Tuning a minibinder against ATP synthase subunit delta

A binding site that mixes greasy and charged side chains poses a double problem: a partner has to cover the nonpolar surface while leaving each charge with water or a suitable neighbour. The largely helical site considered here, on ATP synthase subunit delta from Veillonella montpellierensis, is of this kind, with valine, leucine, isoleucine and methionine lying among glutamate, lysine and histidine.

The target sequence is: MGVRIVADKYSEAMLELAQESNTLAQLEEELTYVQDVMKDHAELTMVLTHPVMENHVKIELIDKIFSQAISTMALNFMKVMIQRNRASYMREAIQGFITKARELRNIVEADVFVTEPLSEAAKEKLLAKLQATLQKEVILNVTIHPHIMGGMIIQIGDKRIDASVARRLEELEKTLHNAGSTQIGVNG

The starting binder, 64 residues long, meets the site with two helices: DDSDEEKEEIEKLAQQLLEMAFRIVDEIRKRSSESSSPKKPKMIPPLIFSVLKVVKILLELADQ

Predicted complex (target, then binder):
């Protein structure tokens, strides 16, 4: 029987509510935070799924942890699952919501593999260029791989983008600027 | 029978500890809102997680 099937029903219901209330981006960010907390504190999941703990205690637990960090709508998503004795599906329901929300928001993750750490300024510039090029919101995941060729590889889904793409776009911009309005323009 | 009663006492203790932690968090938050201090962003109550670690140990002992 599918843990994924039950979790997916909760994920989809929450997705519809988030769209109706125009809170999709906010809820995605908030439930990502919840996911991170549950990952960092295994004891939370253990207690939430323990059969001895009464539901009202589990509900108050998530309230005490999260009420000052996330919206009531995000809290109620978790509370409903607890009230229905579905706390064991909560982690997968949260992940399912995040995945679906990112798809609807036209968000892509960019895995960036570099030989050396990126400064915050370099991250911001890379993010801005990727978003302009892709016409999508981008989430950067930067990982250091000392042995890669070229110093930087950007992977989005199945596609690999060489660092030279960013340099090439910058060269094109300079060519257009230097050519001005009197000479051959740069094709777009 | 004695092991069943001991298990139930440990489980009750685990739940009581957690509920006590909730009351302490309530009091801390009540006093913070009465001060004119700026609200703390992303306030995670470390007390709750510390108590959760103890609760986990107690529940594991009861489950053996």
């Amino acid at each position: 029987m599918g843990v994924r099937i039950v979790a997916d029903k909760y994920s989809e219901a929450m997705l519809e509510l988030a769209q109706e209330s125009n809170t999709l981006a906010q809820l995605e960010e908030e439930l990502t935070y919840v996911q991170d907390v549950m990952k960092d504190h295994a004891e939370l999941t253990m207690v939430l799924t323990h059969p001895v703990m009464e539901n009202h205690v589990k509900i108050e637990l998530i309230d005490k942890i999260f009420s000052q960090a996330i919206s009531t709508m995000a809290l109620n998503f978790m509370k409903v699952m607890i009230q229905r004795n579905r706390a064991s599906y909560m982690r997968e329901a949260i992940q399912g919501f995040i995945t679906k929300a990112r798809e609807l928001r036209n968000i892509v993750e960019a895995d960036v593999f570099v030989t050396e750490p990126l400064s915050e300024a370099a991250k911001e510039k890379l993010l801005a260029k990727l978003q302009a090029t892709l016409q999508k919101e981008v989430i950067l995941n930067v990982t250091i791989h000392p042995h890669i060729m070229g110093g930087m590889i950007i992977q989005i889904g199945d596609k690999r983008i060489d660092a030279s793409v960013a340099r090439r776009l910058e060269e094109l911009e300079k060519t257009l600027h230097n050519a001005g309005s009197t000479q051959i323009g740069v094709n777009g | 029978d004695d092991s069943d009663e001991e298990k139930e006492e440990i489980e009750k203790l685990a739940q009581q500890l957690l509920e006590m932690a909730f009351r302490i968090v309530d009091e801390i938050r009540k006093r913070s809102s009465e001060s004119s201090s700026p609200k703390k962003p992303k306030m995670i109550p470390p007390l709750i997680f510390s108590v959760l670690k103890v609760v986990k140990i107690l529940l594991e002992l009861a489950d053996q």

All structures and effects on binding are computed with a model, and none is measured. Each variant is made from, and compared with, the best design so far, called the reference. Substitutions are always in the binder.

The first variant is p.Leu18Val, in helix 1, where the leucine rests against target Val57 and Leu61. Predicted binding is essentially unchanged, and the reference stays. The shorter valine only grazes target Met53 and Val57, while binder Gln15 shifts its hydrogen bond from the backbone of target Glu54 to that of Val52. The full reach of leucine seems dispensable here.

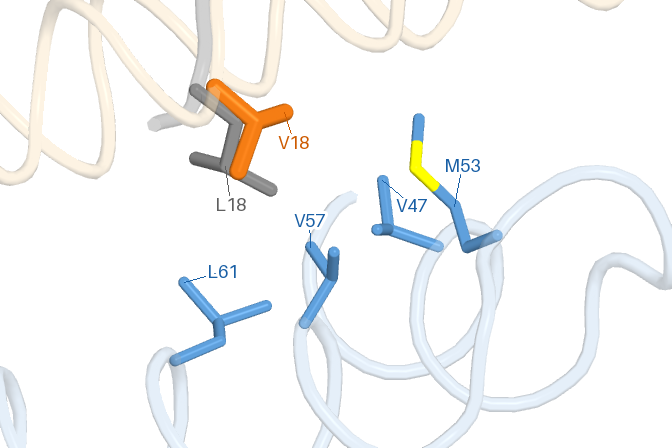
Close-up of p.Leu18Val, with the old side chain in gray, the new one in orange, and target Val47, Met53, Val57 and Leu61 in blue. Only one of the repeated predictions is pictured each time, with dashes for its possible hydrogen bonds; the text goes by what most predictions agree on, which may be fewer bonds.

Next comes p.Ala14Glu + p.Gln15Arg + p.Pro45Glu. In helix 1, Ala14 brushes target Met53, and Gln15 lies against target Met53, Glu54 and Val57, hydrogen bonding to the Glu54 backbone. In helix 2, Pro45 skims target Lys64 and Ile65. Predicted binding is greatly reduced, and the variant cannot be placed reliably on the target. Three new charges beside nonpolar surface may be costly, but their effects cannot be separated.

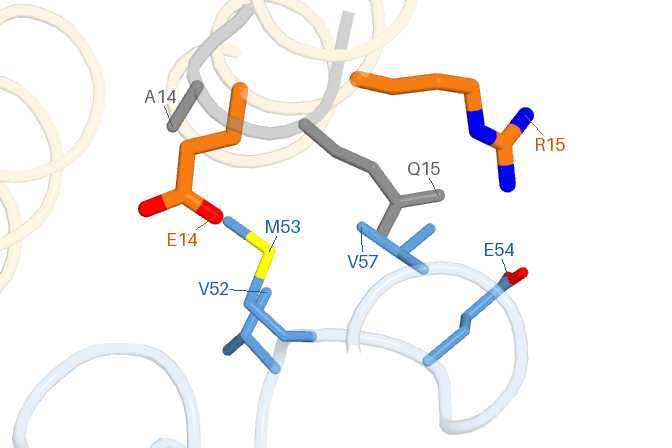
The p.Gln15Arg and p.Ala14Glu substitutions, overlaid on the reference pose, with target Val52, Met53, Glu54 and Val57.

The substitution p.Glu11Gly removes a helix 1 side chain that leans on target Val52. The predicted effect is positive, and this variant becomes the reference. Glycine hardly reaches that valine, but binder Ile44 gains contact with target Ile65 and binder Leu59 with target Val47. Meanwhile, binder Leu18 and Glu19 loosen from target Leu61 and Val57, respectively. Glycine usually destabilizes helices, so the benefit may come from taking a carboxylate away from a greasy residue or from letting the binder settle differently.

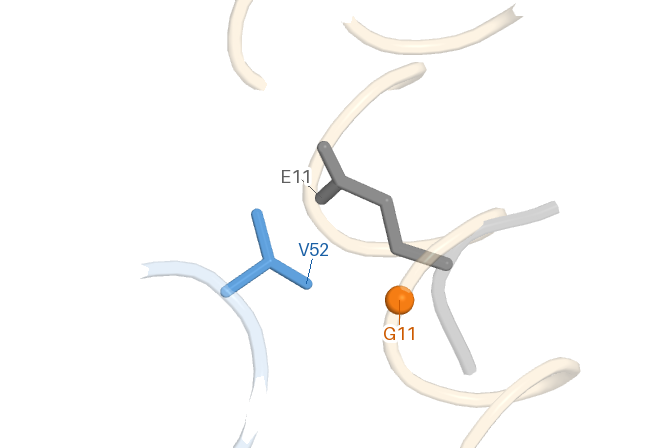
The p.Glu11Gly substitution beside target Val52.

In p.Glu19Met, the helix 1 glutamate being replaced now makes only glancing contact with target His56 and Val57. The change is predicted to be neutral and is not kept. Methionine does settle against target Val57, but this contact apparently adds little.

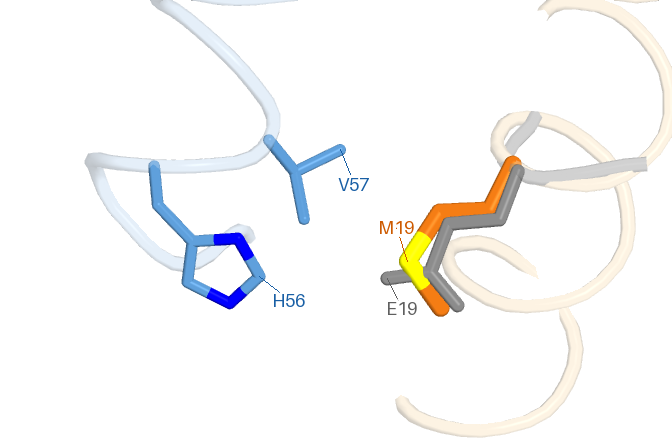
The p.Glu19Met substitution with target His56 and Val57.

With p.Leu18Met, the change falls again on the helix 1 leucine, which now rests on target Val57. This variant is predicted to bind more weakly. Methionine reaches target Met53, Val57 and Leu61, so the contacts alone do not explain the loss. Since the smaller valine is tolerated in the starting design, crowding or the cost of ordering a long, flexible chain may be responsible.

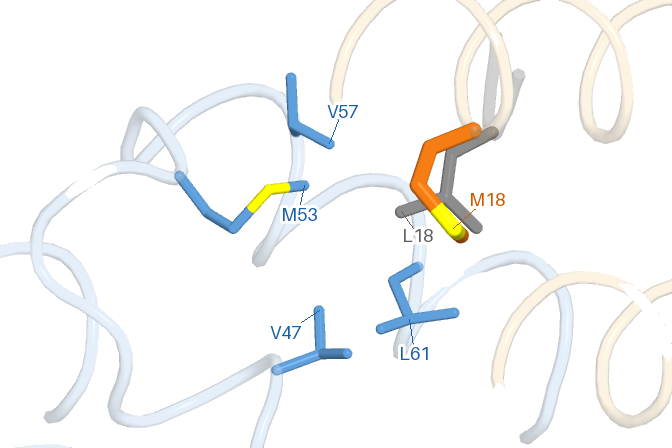
The p.Leu18Met substitution among target Val47, Met53, Val57 and Leu61.

In helix 2, p.Ile44Val trims a residue that contacts target Tyr33, Val37 and Ile65. Predicted binding is about the same, so the reference keeps isoleucine. Valine retains only faint contact with target Tyr33 and Ile65, suggesting that close packing from this position contributes little.

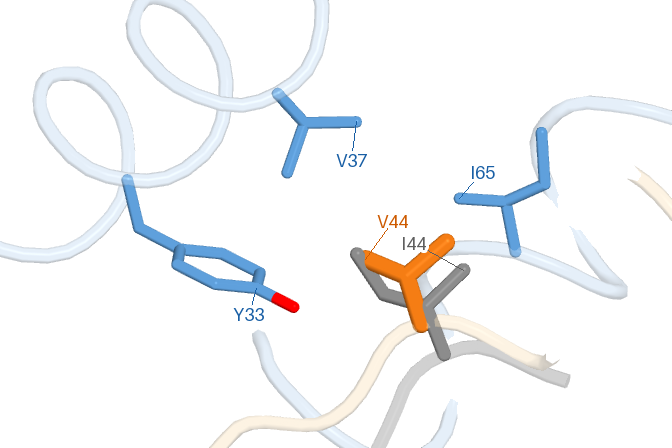
The p.Ile44Val substitution with target Tyr33, Val37 and Ile65.

One residue along, p.Pro45Leu replaces the proline that skims target Lys64 and Ile65. It is predicted to improve binding and is carried forward. Leucine sits against target Ile65, and binder Val25 now meets target Lys64, while binder Ile44 gives up its packing with target Tyr33, Val37 and Ile65. Leucine plausibly offers the target isoleucine a better nonpolar partner, and removing proline may also change the local helix geometry.

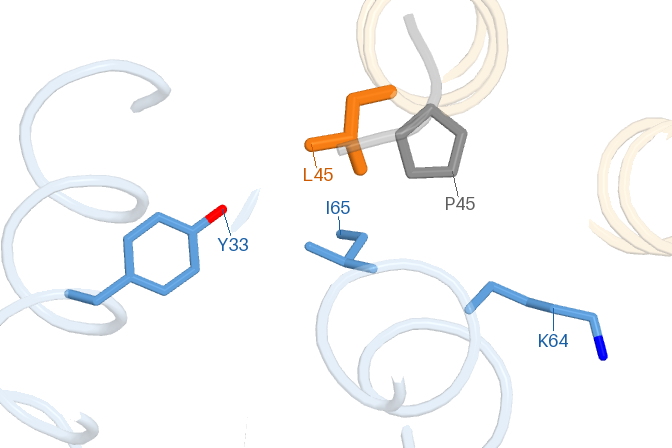
The p.Pro45Leu substitution with target Tyr33, Lys64 and Ile65.

Near the end of helix 2, p.Glu60Ile alters a glutamate that scarcely meets target Met46. The predicted effect is neutral, and glutamate stays. Isoleucine lies against that methionine, but binder Leu59 loses its own contact with it, so one interaction may simply replace another.

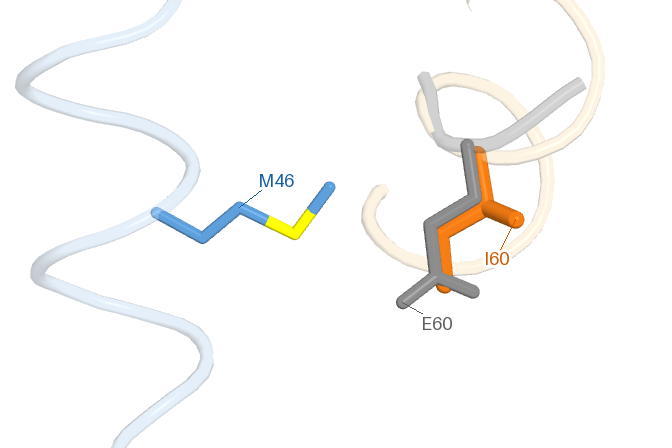
The p.Glu60Ile substitution beside target Met46.

The variant p.Leu52His + p.Lys53Ser + p.Lys56Met changes the middle of helix 2. Binder Leu52 nestles among target Glu43, Leu44, Val47 and Leu61. Both lysines touch target Glu43, and Lys56 also reaches target Met46. The combination is predicted to be strongly deleterious and yields no trustworthy bound arrangement. A polar ring in a greasy patch and the loss of positive charge near a glutamate are both possible causes.

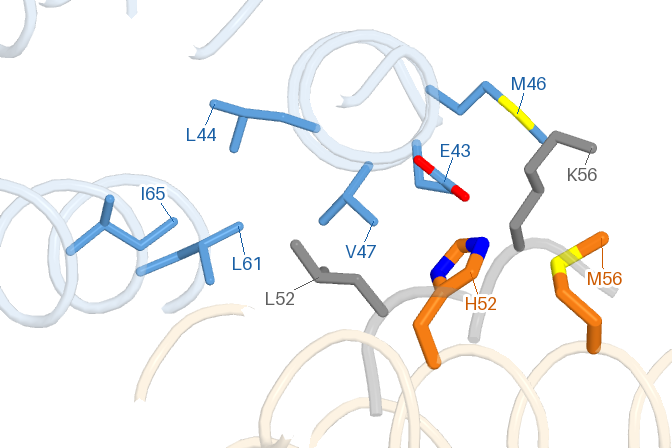
The p.Leu52His and p.Lys56Met substitutions with target Glu43, Leu44, Met46, Val47, Leu61 and Ile65.

On its own, p.Leu52Asn replaces that same leucine between target Glu43, Leu44, Val47 and Leu61. Predicted binding is sharply reduced. Asparagine still meets target Glu43 and Leu61 but loses Leu44 and Val47. This single substitution isolates the position: a short amide probably covers the patch poorly and sheds water without gaining hydrogen bonds in return.

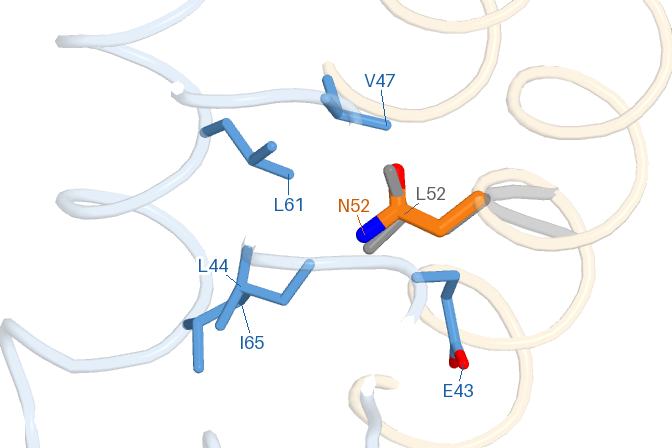
The p.Leu52Asn substitution among target Glu43, Leu44, Val47, Leu61 and Ile65.

Three helix 2 positions change in p.Pro41Asn + p.Lys56Gln + p.Ala62Ile. Neither Pro41 nor Ala62 has a consistent target contact, while Lys56 lies along target Glu43 and Met46. Predicted binding is improved, and all three substitutions enter the reference. Binder Asn41 still lacks a steady partner, Gln56 keeps the lysine's neighbours, and Ile62 reaches target Val52. That new nonpolar contact is an attractive explanation, although no variant tests it alone.

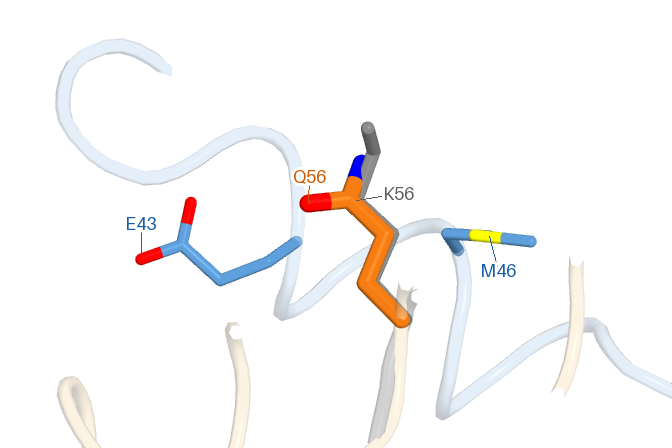
The p.Lys56Gln substitution with target Glu43 and Met46.

Early in helix 1, p.Asp4Ala removes a charge that has no lasting contact with the target. Predicted binding is unchanged, and the substitution is left behind. Alanine likewise finds no partner, as fits a position away from the interface.

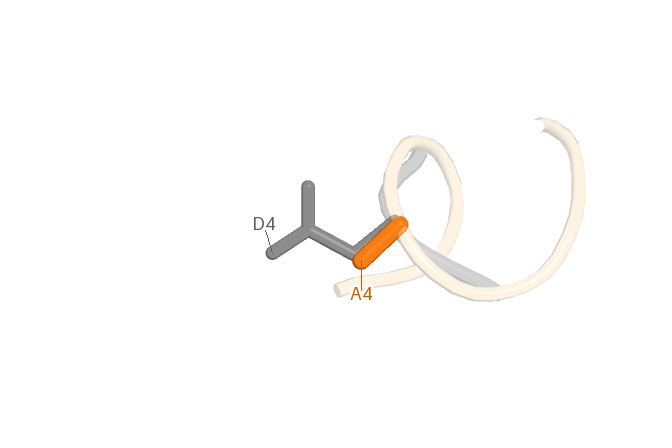
The p.Asp4Ala substitution, with no target residue near enough to be drawn.

The variant p.Arg29Glu + p.Phe49Pro + p.Leu59Gly spans both helices. Binder Arg29 hydrogen bonds to the backbone of target Lys64, near that lysine's like charge, and touches target Gln68. Binder Phe49 contacts target Val37, His41 and Ile65, and binder Leu59 covers target Val47, His50, Val52 and Met53. The predicted effect is strongly negative, with no dependable model of the complex. Losing two large nonpolar side chains, putting proline inside a helix and reversing a charge could each contribute.

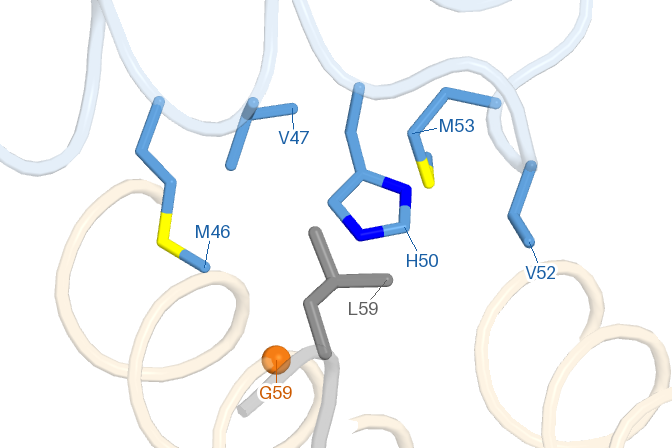
The p.Leu59Gly substitution, overlaid on the reference pose, with target Met46, Val47, His50, Val52 and Met53.

In p.Gln15Arg + p.Leu52Phe + p.Leu59Ile, the original glutamine touches target Met53 and bonds to the target Glu54 backbone, while the leucines occupy the patches around target Leu44 and His50, respectively. This variant is predicted to bind far more weakly, and its placement is uncertain. Both leucine replacements remain hydrophobic, so shape may matter. However, p.Gln15Arg also appears in an earlier variant with a large predicted loss and could be responsible.

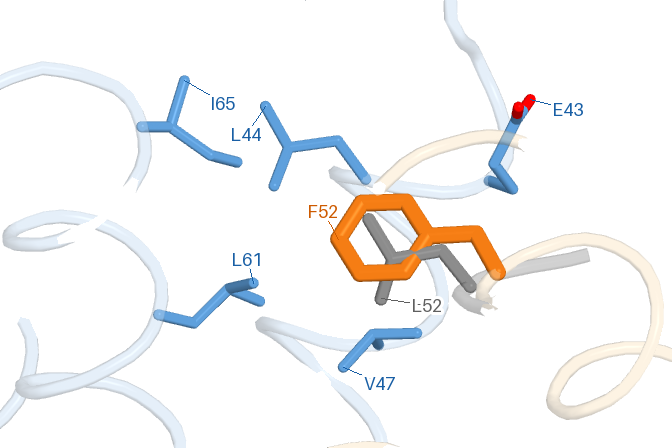
The p.Leu52Phe substitution with target Glu43, Leu44, Val47, Leu61 and Ile65.

The single substitution p.Leu59Glu changes the helix 2 leucine that spans target Val47, His50, Val52 and Met53. It is predicted to impair binding. Glutamate contacts and hydrogen bonds to target His50 but leaves the three nonpolar residues. Binder Asp63 loses its own bond to that histidine, and binder Ile62 and Arg29 lose target Val52 and Gln68, respectively, although binder Leu18 gains target Met53. The new hydrogen bond apparently cannot repay what it displaces.

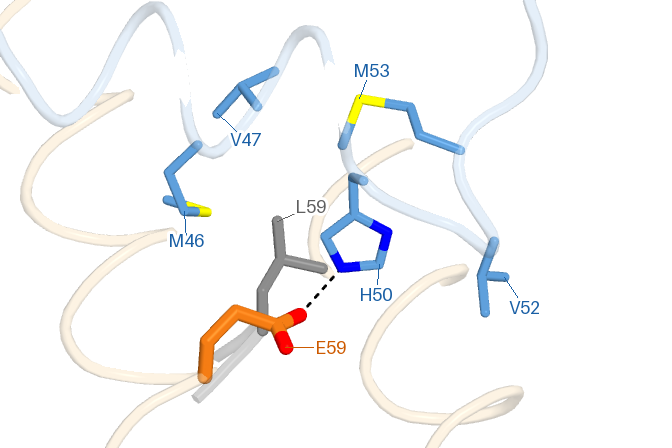
The p.Leu59Glu substitution with target Met46, Val47, His50, Val52 and Met53.

Another combination is p.Phe22Val + p.Arg29Lys + p.Asp63Leu. In helix 1, Phe22 lies across target Val57, Glu60, Leu61 and Lys64, and Arg29 engages target Gln68 and the Lys64 backbone. In helix 2, Asp63 hydrogen bonds to target His50. Predicted binding is severely reduced, and no reliable pose emerges. Shrinking the aromatic side chain and disturbing the hydrogen bonds are plausible causes that cannot be told apart.

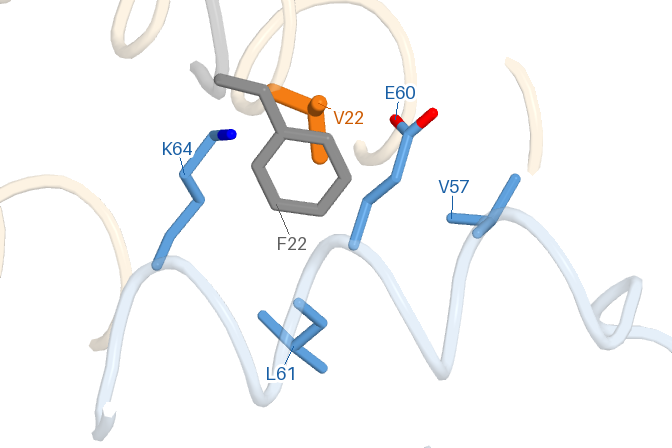
The p.Phe22Val substitution with target Val57, Glu60, Leu61 and Lys64.

The best design overall carries p.Glu11Gly + p.Pro41Asn + p.Pro45Leu + p.Lys56Gln + p.Ala62Ile and is predicted to bind far more tightly than the start, with a confidently modelled interface. Its sequence is: DDSDEEKEEIGKLAQQLLEMAFRIVDEIRKRSSESSSPKKNKMILPLIFSVLKVVQILLELIDQ

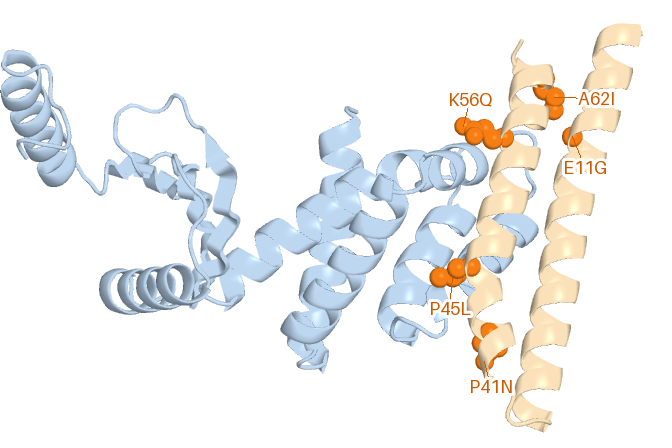
The final complex, with the target in pale blue, the binder in pale orange and side chains that differ from the start as orange spheres.

For this target, the predictions favor a nonpolar stripe along binder helix 2. The clearest evidence supports leucine at position 52 against target Leu44, Val47 and Leu61, at 59 against target Val47 and the loop carrying His50, Val52 and Met53, and at 45 against target Ile65. Binder Phe49 and Ile62 extend the stripe and Phe22 flanks it from helix 1, though these are tested only in combinations. Glycine is favored over glutamate at binder position 11.

Around this core, the favored design keeps polar partners: binder Gln15 and Arg29 bond to the target backbone, and Asp63 to target His50, while binder Arg23 and Asp26 form salt bridges with target Glu60 and Lys64, respectively. None of these binder residues is substituted alone. The substitutions tried at binder positions 4, 19, 44 and 60 make little predicted difference, even where they add a greasy contact. The predictions argue against polar or charged replacements for the leucines at 52 and 59, against methionine at 18 and, less certainly, against arginine at 15 or the loss of either interface phenylalanine.